The surface covered by this binder lay on TsaB, a bacterial tRNA threonylcarbamoyladenosine biosynthesis protein, and consisted of a group of helices with a long C-terminal loop beside them. It mixed exposed hydrophobic side chains with small residues and a prominent arginine.

Target sequence: MRILALDTATESCSVALLIEGRSIAQEIELERGHAERILLMIDAVLAEAGVKLAGLDAIAFGRGPGSFTGVRLAASVTQGLAFGAGLGVVPVSDLQAVAQRALELSSTMSRVLVCNDARMGEVYWACYERGLDGLASAVGEERVGKPASVVLPSGWSSGQSSESSIYAVGRGFMAHPELRSIVSGGSAGVYEPLLPRALEIALLAAPEVAKGRLAGPEAALPVYLRDDVARVAQPKSLN

Starting binder, an 81-residue minibinder: MTEEQMEEFFKKLRKKGREIIKEDFGDAVKEYAAIDVDEDGEPIVLKLNGKSPPPELIEKIRELIEELLEELGLSKEDFDN

Structure prediction before any mutation:
Amino acid sequence: MRILALDTATESCSVALLIEGRSIAQEIELERGHAERILLMIDAVLAEAGVKLAGLDAIAFGRGPGSFTGVRLAASVTQGLAFGAGLGVVPVSDLQAVAQRALELSSTMSRVLVCNDARMGEVYWACYERGLDGLASAVGEERVGKPASVVLPSGWSSGQSSESSIYAVGRGFMAHPELRSIVSGGSAGVYEPLLPRALEIALLAAPEVAKGRLAGPEAALPVYLRDDVARVAQPKSLN
Amino acid sequence: MTEEQMEEFFKKLRKKGREIIKEDFGDAVKEYAAIDVDEDGEPIVLKLNGKSPPPELIEKIRELIEELLEELGLSKEDFDN
């Protein structure tokens, strides 16, 4: 099974190739220039593996939520590559990718709260559990909102004496430190400012590829959570 | 711009952009990895080999962007973060 994955939804720009039970990945942190970098990185991982684009089984990508321009770029590149090579695509949540990364870092944590920085005083957030296959499984829906609107699933705190099993991840916890209190009790010191990576996107895509659950290239589309995706309330900023 | 307007704009941009490339270059259209717009409303046209597209193609895509914006009642400010 040969899956190329890419992600440009955040300041992390990454590519991964999952091939025959091994992986090859590149990651760089950028504020700008994702478009110029991503194709070079794709070429590099394919060349290292000795695999041509046409020899892939699918292309996976981070479909957001994230930076509007970054998520659109991931979708655009995926669509172009898949069209040119006659491949199917697998859209993967960038929130789920962060959750999967957290689960790879800890063998004992099974509950993950992801909060990514959505700018404008908000976070993109969702909750995940470790599934039977070891993959992050969503609990409820993906959300965008103020830090105060973040709520744990009721079953996570019901009847329990310890909350140490909740892993808090994502750079939303850096931007809004008050969020750390949501995982109160035993989890106060367990948080990581993780970014999504193409490697975990490839891992999350693998069951879909194995089942033949591929979309056509035209379905390589972003998911936006804000109602007015093109109208940001603030002036353009280079920060 | 709504999510529906954004999807319609980019669907048309990619479809008509590929048609322009195919008209000028034939099957080389599949050598293009992306047809998109940056936050300033300028064309993004990427080739798989990393080489720059012909300037005349970039101009044709720019004209297409302007036509689509007018057709859909949008402006370049709609792409700004």
């Amino acid at each position: 099974m040969r899956i190329l994955a890419l992600d440009t939804a955040t300041e992390s720009c990454s590519v991964a190739l999952l091939i025959e039970g091994r992986s090859i990945a590149q990651e760089i942190e950028l504020e700008r220039g994702h478009a110029e970098r991503i194709l070079l990185m794709i070429d590099a991982v394919l060349a290292e593996a000795g695999v041509k684009l046409a020899g892939l089984d699918a292309i996976a990508f981070g479909r957001g939520p994230g930076s509007f321009t970054g998520v659109r770029l991931a979708a655009s590149v995926t669509q172009g590559l898949a069209f040119g090579a006659g491949l199917g695509v697998v859209p993967v949540s960038d929130l789920q990718a962060v959750a999967q990364r957290a689960l790879e870092l800890s063998s004992t944590m099974s509950r993950v709260l992801v909060c990514n920085d959505a700018r404008m005083g908000e976070v993109y957030w969702a909750c995940y559990e470790r599934g039977l296959d070891g993959l992050a499984s969503a609990v409820g829906e993906e959300r965008v909102g103020k830090p105060a609107s973040v709520v744990l699933p009721s079953g996570w705190s019901s009847g329990q004496s310890s909350e140490s099993s909740i892993y808090a991840v994502g750079r939303g916890f850096m931007a809004h430190p008050e969020l750390r209190s949501i995982v109160s009790g035993g989890s106060a010191g367990v948080y990581e400012p993780l970014l999504p990576r193409a490697l975990e996107i490839a891992l999350l895509a693998a069951p879909e590829v194995a089942k033949g659950r591929l979309a056509g290239p035209e379905a390589a589309l972003p998911v936006y959570l804000r109602d007015d995706v093109a109208r940001v309330a603030q002036p353009k900023s280079l920060n | 711009m709504t999510e529906e307007q954004m999807e319609e704009f980019f669907k048309k941009l990619r479809k008509k952009g590929r048609e322009i490339i195919k008209e000028d270059f034939g099957d080389a259209v599949k050598e293009y990895a992306a047809i998109d717009v940056d936050e300033d409303g300028e064309p993004i046209v990427l080739k798989l080999n990393g080489k720059s597209p012909p300037p005349e193609l970039i101009e044709k895509i720019r004209e297409l962007i302007e036509e689509l914006l007018e057709e859909l009642g949008l402006s370049k400010e709609d792409f700004d973060n």

The binder's first helix reached the target's Tyr224, Arg72 and Phe83, while its first strand lay across Leu39, Ser76 and Val77, with binder Asp36 forming a salt bridge to Arg72. Every structure and effect on binding described here was computed, not measured. Each mutant was compared with the baseline, meaning the best design up to that point.

## A34N

Binder Ala34, on the first strand, packed against the target's Ser76 and Val77. For the A34N mutant, we'd expect weaker binding than the baseline's. No reliable bound structure emerged. Alanine's methyl group can sit very close to a helix, so the larger, polar asparagine probably did not fit.

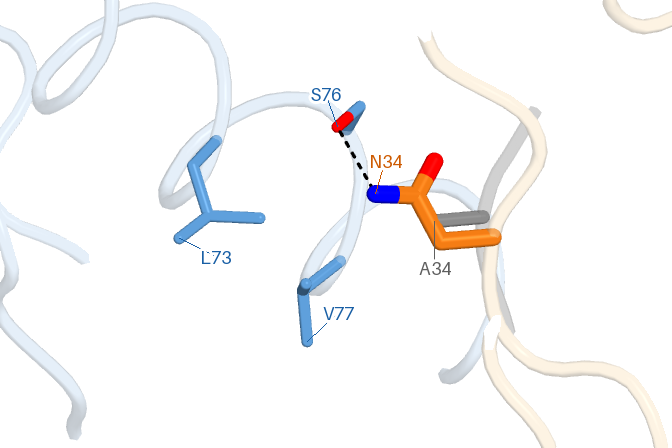
A34N near target Leu73, Ser76 and Val77, with the old side chain in gray, the new one in orange and target residues in blue. The close-ups each come from a single predicted structure, whose polar contacts are dashed; the text counts only contacts that most of the models share.

## A34W

A34W put tryptophan in place of the same methyl against target Ser76 and Val77. Association was predicted to be less favorable than for the baseline. Again the binder could not be placed with confidence. Since a hydrophobic replacement fared poorly too, size looked like the common problem.

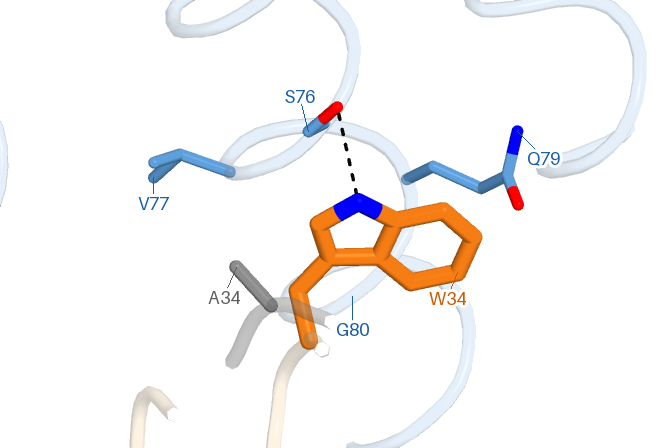
A34W beside target Ser76, Val77, Gln79 and Gly80.

## N81S

The binder's C-terminal Asn81 only grazed target Ser67, Phe68, Thr69 and Gln234. With N81S, predicted binding held steady. The shorter serine made no lasting contact, which suggested that those glancing touches had contributed little.

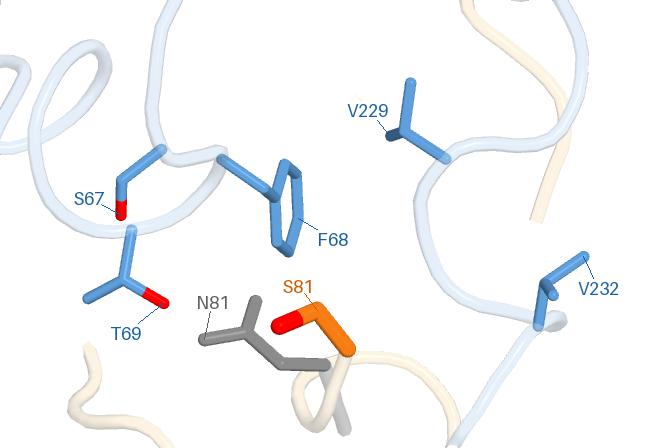
N81S with target Ser67, Phe68, Thr69, Val229 and Val232.

## D80E

Asp80, in the binder's second helix, had no consistent contact with the target. For D80E, we'd expect binding on par with the baseline's. Glutamate kept the negative charge and added a methylene, but it found no steady partner either.

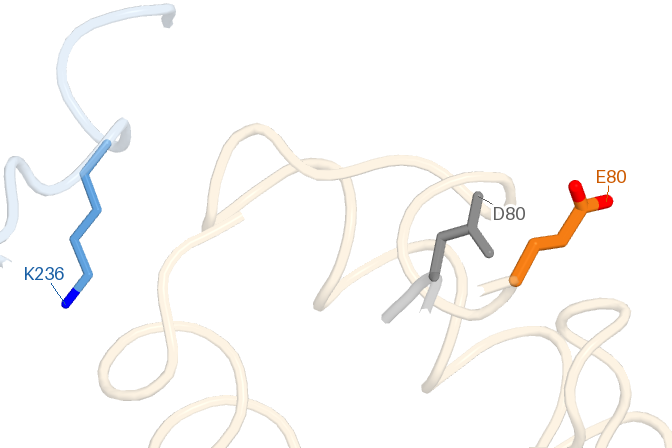
D80E near target Lys236.

## R14K

Arg14, on the binder's first helix, packed against target Ser76 and hydrogen-bonded to it. The R14K mutant was predicted to associate about as well as the baseline. Lysine gave up those contacts and put its positive charge near target Arg72. Binder Ala34 also lost its packing on Val77, and Asp36 its packing on Arg72 and Ser76. The contacts did not explain why this cost so little.

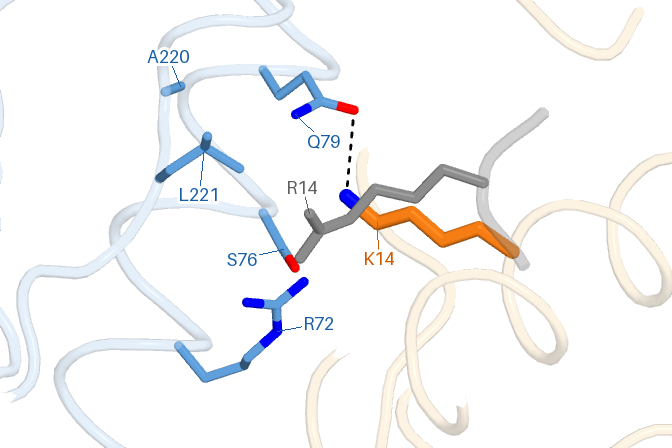
R14K among target Arg72, Ser76, Gln79, Ala220 and Leu221.

## Y32F

Tyr32, in a binder loop, just brushed target Gly80. With Y32F, modelled binding was essentially unchanged. Phenylalanine made the same marginal contact, so the tyrosine hydroxyl apparently did little for the interface.

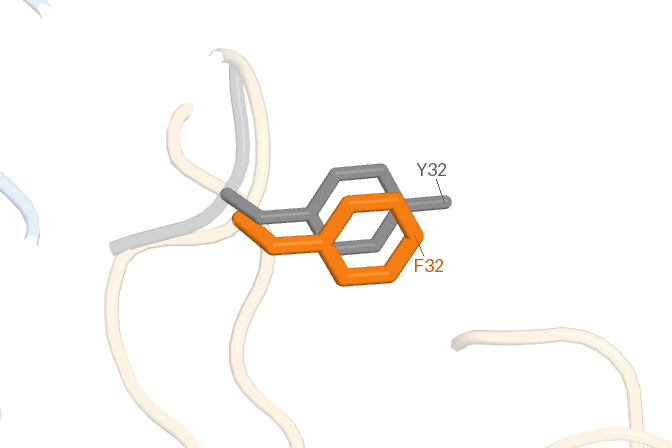
Y32F, with no target residue close enough to be drawn.

## L48F

Leu48, in the loop after the binder's second strand, rested on target Leu81. For L48F, we'd expect binding to fall below the baseline's. The prediction gave no dependable binding position. Both side chains are hydrophobic, but a rigid, flat ring may have been too bulky where branched leucine had fitted.

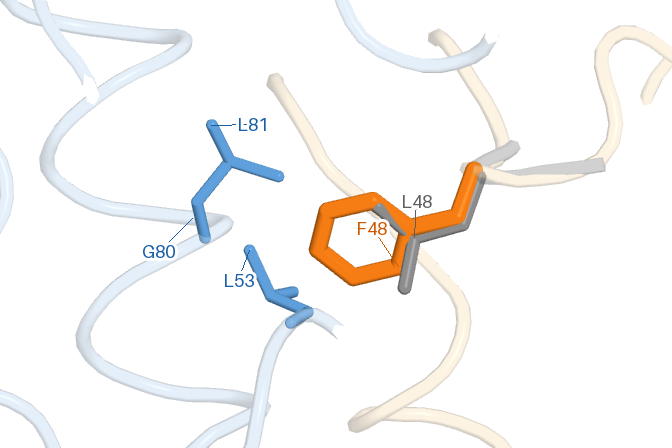
L48F with target Leu53, Gly80 and Leu81.

## A34D

A34D introduced aspartate where binder Ala34 met target Ser76 and Val77. The computed association was disfavored relative to the baseline, and the bound arrangement was uncertain. Burying a carboxylate would be costly, but amide, aromatic and acidic replacements had all fared poorly, so lack of room was the simplest shared explanation.

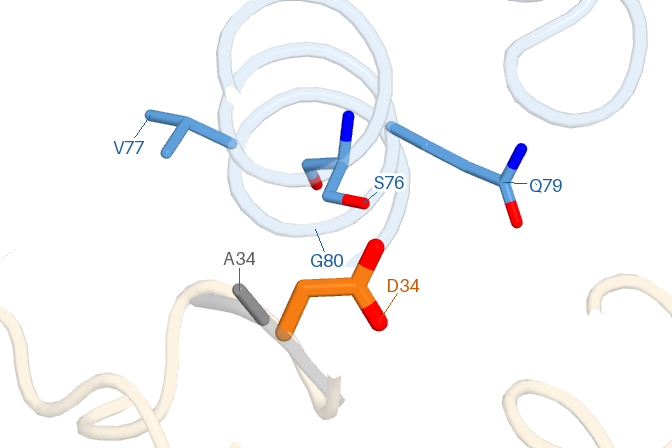
A34D beside target Ser76, Val77, Gln79 and Gly80.

## K30N

Lys30, in a binder loop, lay against target Gly84. With K30N, predicted binding stayed level. Asparagine still packed on Gly84, although binder Leu46 lost touch with target Ala35. This contact seemed to need neither a long side chain nor a positive charge.

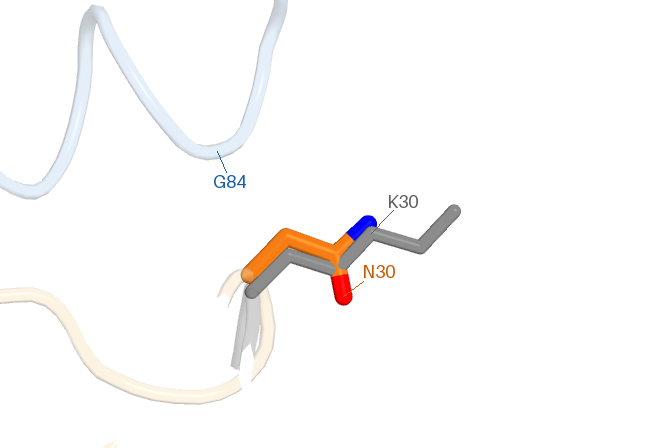
K30N next to target Gly84.

## N81Q

N81Q lengthened binder Asn81, which had skimmed target Ser67, Phe68, Thr69 and Gln234. We'd expect this mutant to bind much like the baseline. Glutamine reached far enough to pack on Phe68, but a contact made by a presumably mobile chain end may have been worth little.

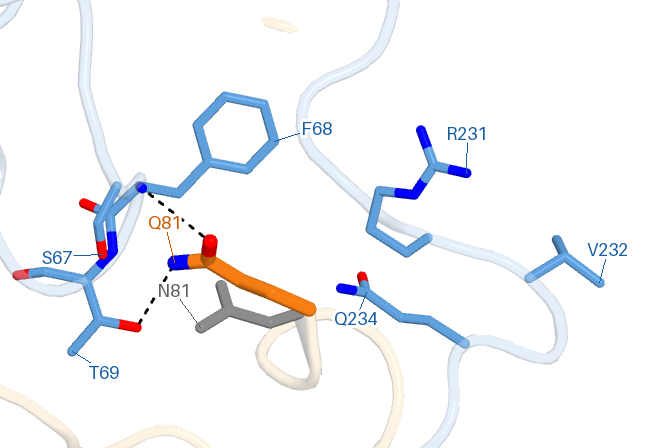
N81Q with target Ser67, Phe68, Thr69, Arg231, Val232 and Gln234.

## A33R

Ala33, on the binder's first strand, packed against target Leu39. For the binder carrying A33R, the modelled association was less favorable than the baseline's. No convincing complex was obtained. A long, charged side chain was probably hard to accommodate where a methyl had met a hydrophobic surface, though size and charge could not be separated.

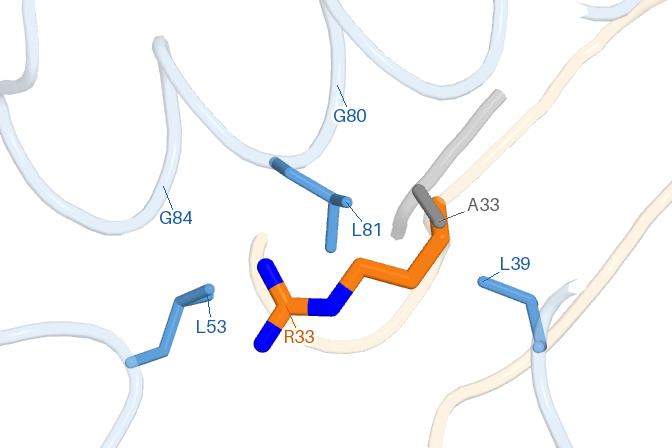
A33R among target Leu39, Leu53, Gly80, Leu81 and Gly84.

## K30R

K30R swapped the binder lysine on target Gly84 for another positive residue. Predicted binding stayed about the same. Arginine made only light contact with Phe83 and Gly84. Together with the asparagine mutant, this suggested a tolerant position at the rim of the interface.

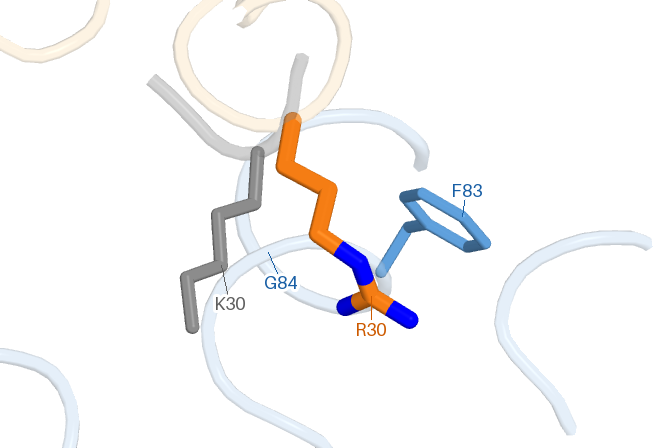
K30R near target Phe83 and Gly84.

## F10T

Phe10, on the binder's first helix, packed against target Arg72. For F10T, we'd expect far stronger binding than the baseline's, and this mutant became the new baseline.

Threonine hydrogen-bonded to Arg72 and packed on target Leu221, and the binder shifted on the surface. Binder Met1 gained a backbone hydrogen bond to Asp228, Glu7 settled on Leu221, and Arg14 packed on Gln79. In exchange, binder Val37 lost its backbone hydrogen bond to Arg72, and Leu48 left Leu81.

Threonine offers a hydroxyl for a polar partner and a methyl for a hydrophobic one, which suited a site between arginine and leucine. Removing the large ring probably also let the helix sit better against the target's loop, so the gain may have owed as much to repositioning as to the new hydrogen bond.

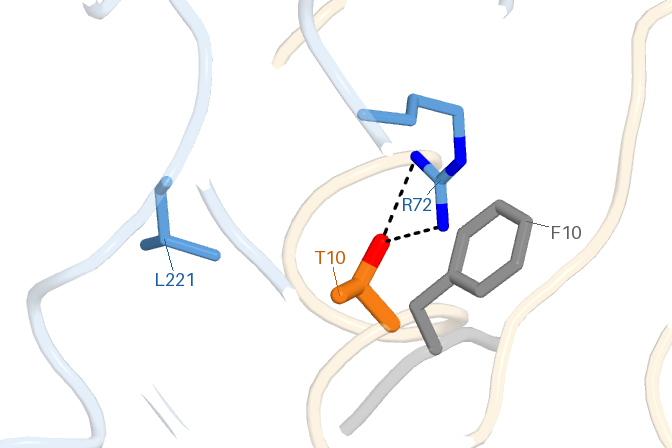
F10T with target Arg72 and Leu221.

## E7F

In the F10T baseline, Glu7 on the binder's first helix packed against target Leu221. With E7F added, association was predicted to be strongly disfavored. Phenylalanine still packed on Leu221, and binder Leu48 regained Leu81, but binder Arg14 lost a salt bridge to Glu218 and Glu39 lost its packing on Phe68. A ring beside leucine looks reasonable in isolation, yet its bulk may have disturbed the seating of the helix.

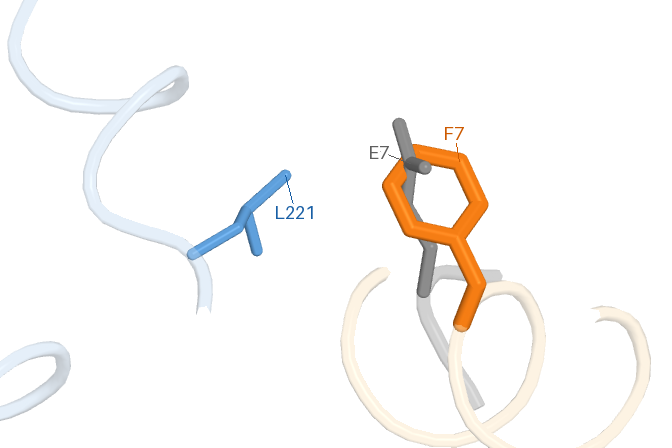
E7F against target Leu221.

## V37I

Val37, on the binder's first strand, now only grazed target Phe68 and Arg72. With V37I, computed binding held steady. Isoleucine lightly touched Arg72 alone. Elsewhere, binder Lys30 packed on Gly84, Ala33 made a backbone-to-backbone hydrogen bond with Gly80, and Leu48 met Leu81, while Arg14 lost its salt bridge to Glu218. These changes may have roughly cancelled.

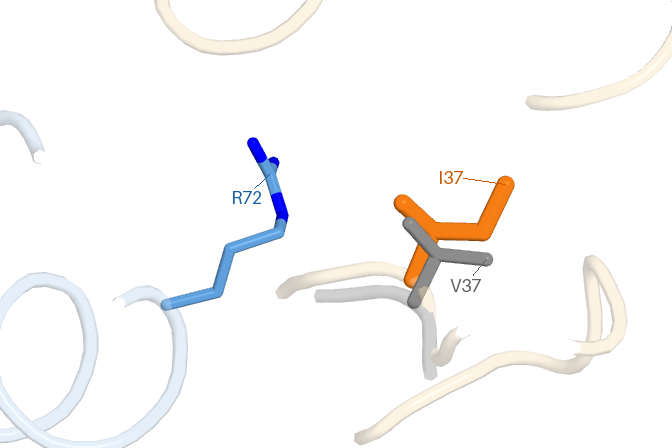
V37I near target Arg72.

## Q5M

Gln5, on the binder's first helix, had no persistent target contact. For Q5M, we'd expect binding comparable to the baseline's. Methionine did not engage the target either, so its hydrophobic side chain apparently went unused. Binder Asp78 picked up packing on target Ala230, while Glu39 lost its contact with Phe68.

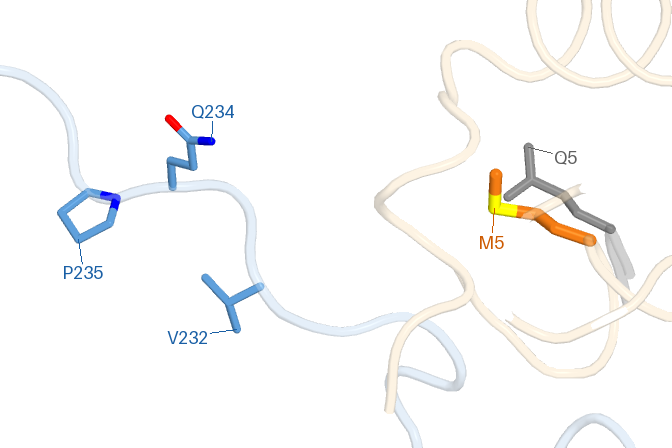
Q5M with target Val232, Gln234 and Pro235.

## G73F

Gly73, in the binder's second helix, made no steady contact with the target. For the binder carrying G73F, predicted association was favored over the baseline, and the mutation was kept alongside F10T.

Phenylalanine packed on target Gln234 and Leu238. Binder Met6 also gained packing on Arg72, Lys30 on Gly84, and Asp38 on Thr69, while Met1 lost a backbone-to-backbone hydrogen bond with Ala230 and Phe79 left Phe68. The ring likely helped by covering hydrophobic surface that glycine could not reach, and replacing glycine may also have steadied the helix.

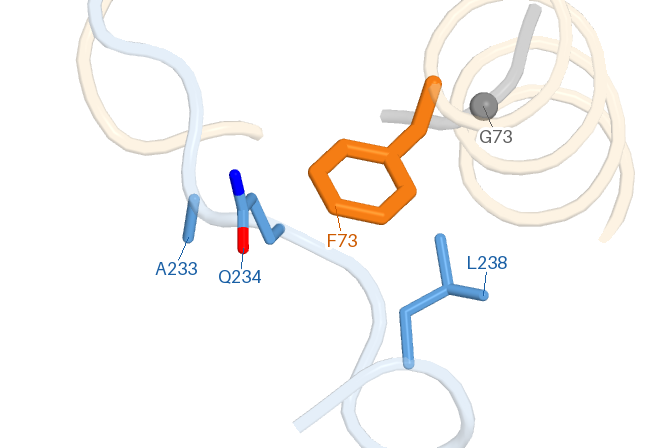
G73F with target Ala233, Gln234 and Leu238.

## The resulting design

The best design carried F10T and G73F. It was predicted to bind far better than the starting binder, with a confidently modelled interface.

Its sequence: MTEEQMEEFTKKLRKKGREIIKEDFGDAVKEYAAIDVDEDGEPIVLKLNGKSPPPELIEKIRELIEELLEELFLSKEDFDN

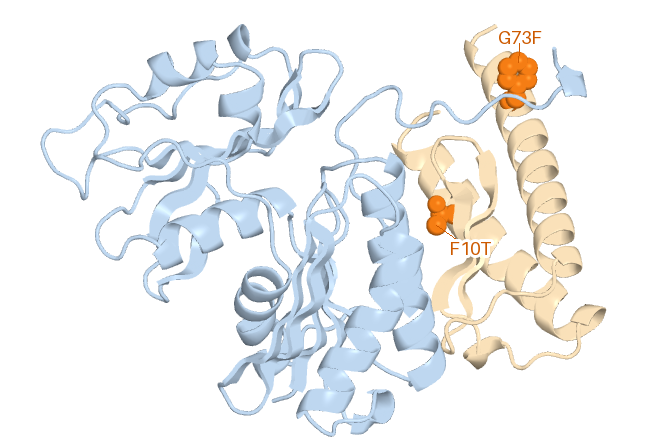
The whole final complex, with the target in pale blue, the binder in pale orange and the side chains that differ from the start as orange spheres.

## What the target wanted

The predictions favored polar partners for target Arg72 and Ser76. Binder Asp36 supplied a salt bridge to the first and a hydrogen bond to the second, while the small Thr10 hydrogen-bonded to Arg72 and packed on Leu221. Along the same binder helix, Glu3 and Met6 lay on Tyr224, Glu7 on Leu221, and Arg14 and Arg18 engaged Gln79, with Arg18 also pairing with Glu218. Of these, only positions 7, 10 and 14 were varied, and lysine was tolerated at 14 before the binder shifted.

Against target Leu39, Ser76 and Val77, the models preferred alanine at binder positions 33 and 34, with Leu46 also covering Leu39. Extra bulk paid off in the predictions at position 73, where an aromatic ring met target Gln234 and Leu238, next to binder Leu69 and Glu70 on Pro235. The mutations tried at binder positions 5, 30, 32, 37, 80 and 81 made little computed difference.

The predictions argued against larger side chains at binder position 34, arginine at 33, and phenylalanine at 7, 10 or, as tested in the starting design, 48. They favored small residues where the binder lay close to the target's helices, and a large hydrophobic one where it could reach the target's C-terminal end.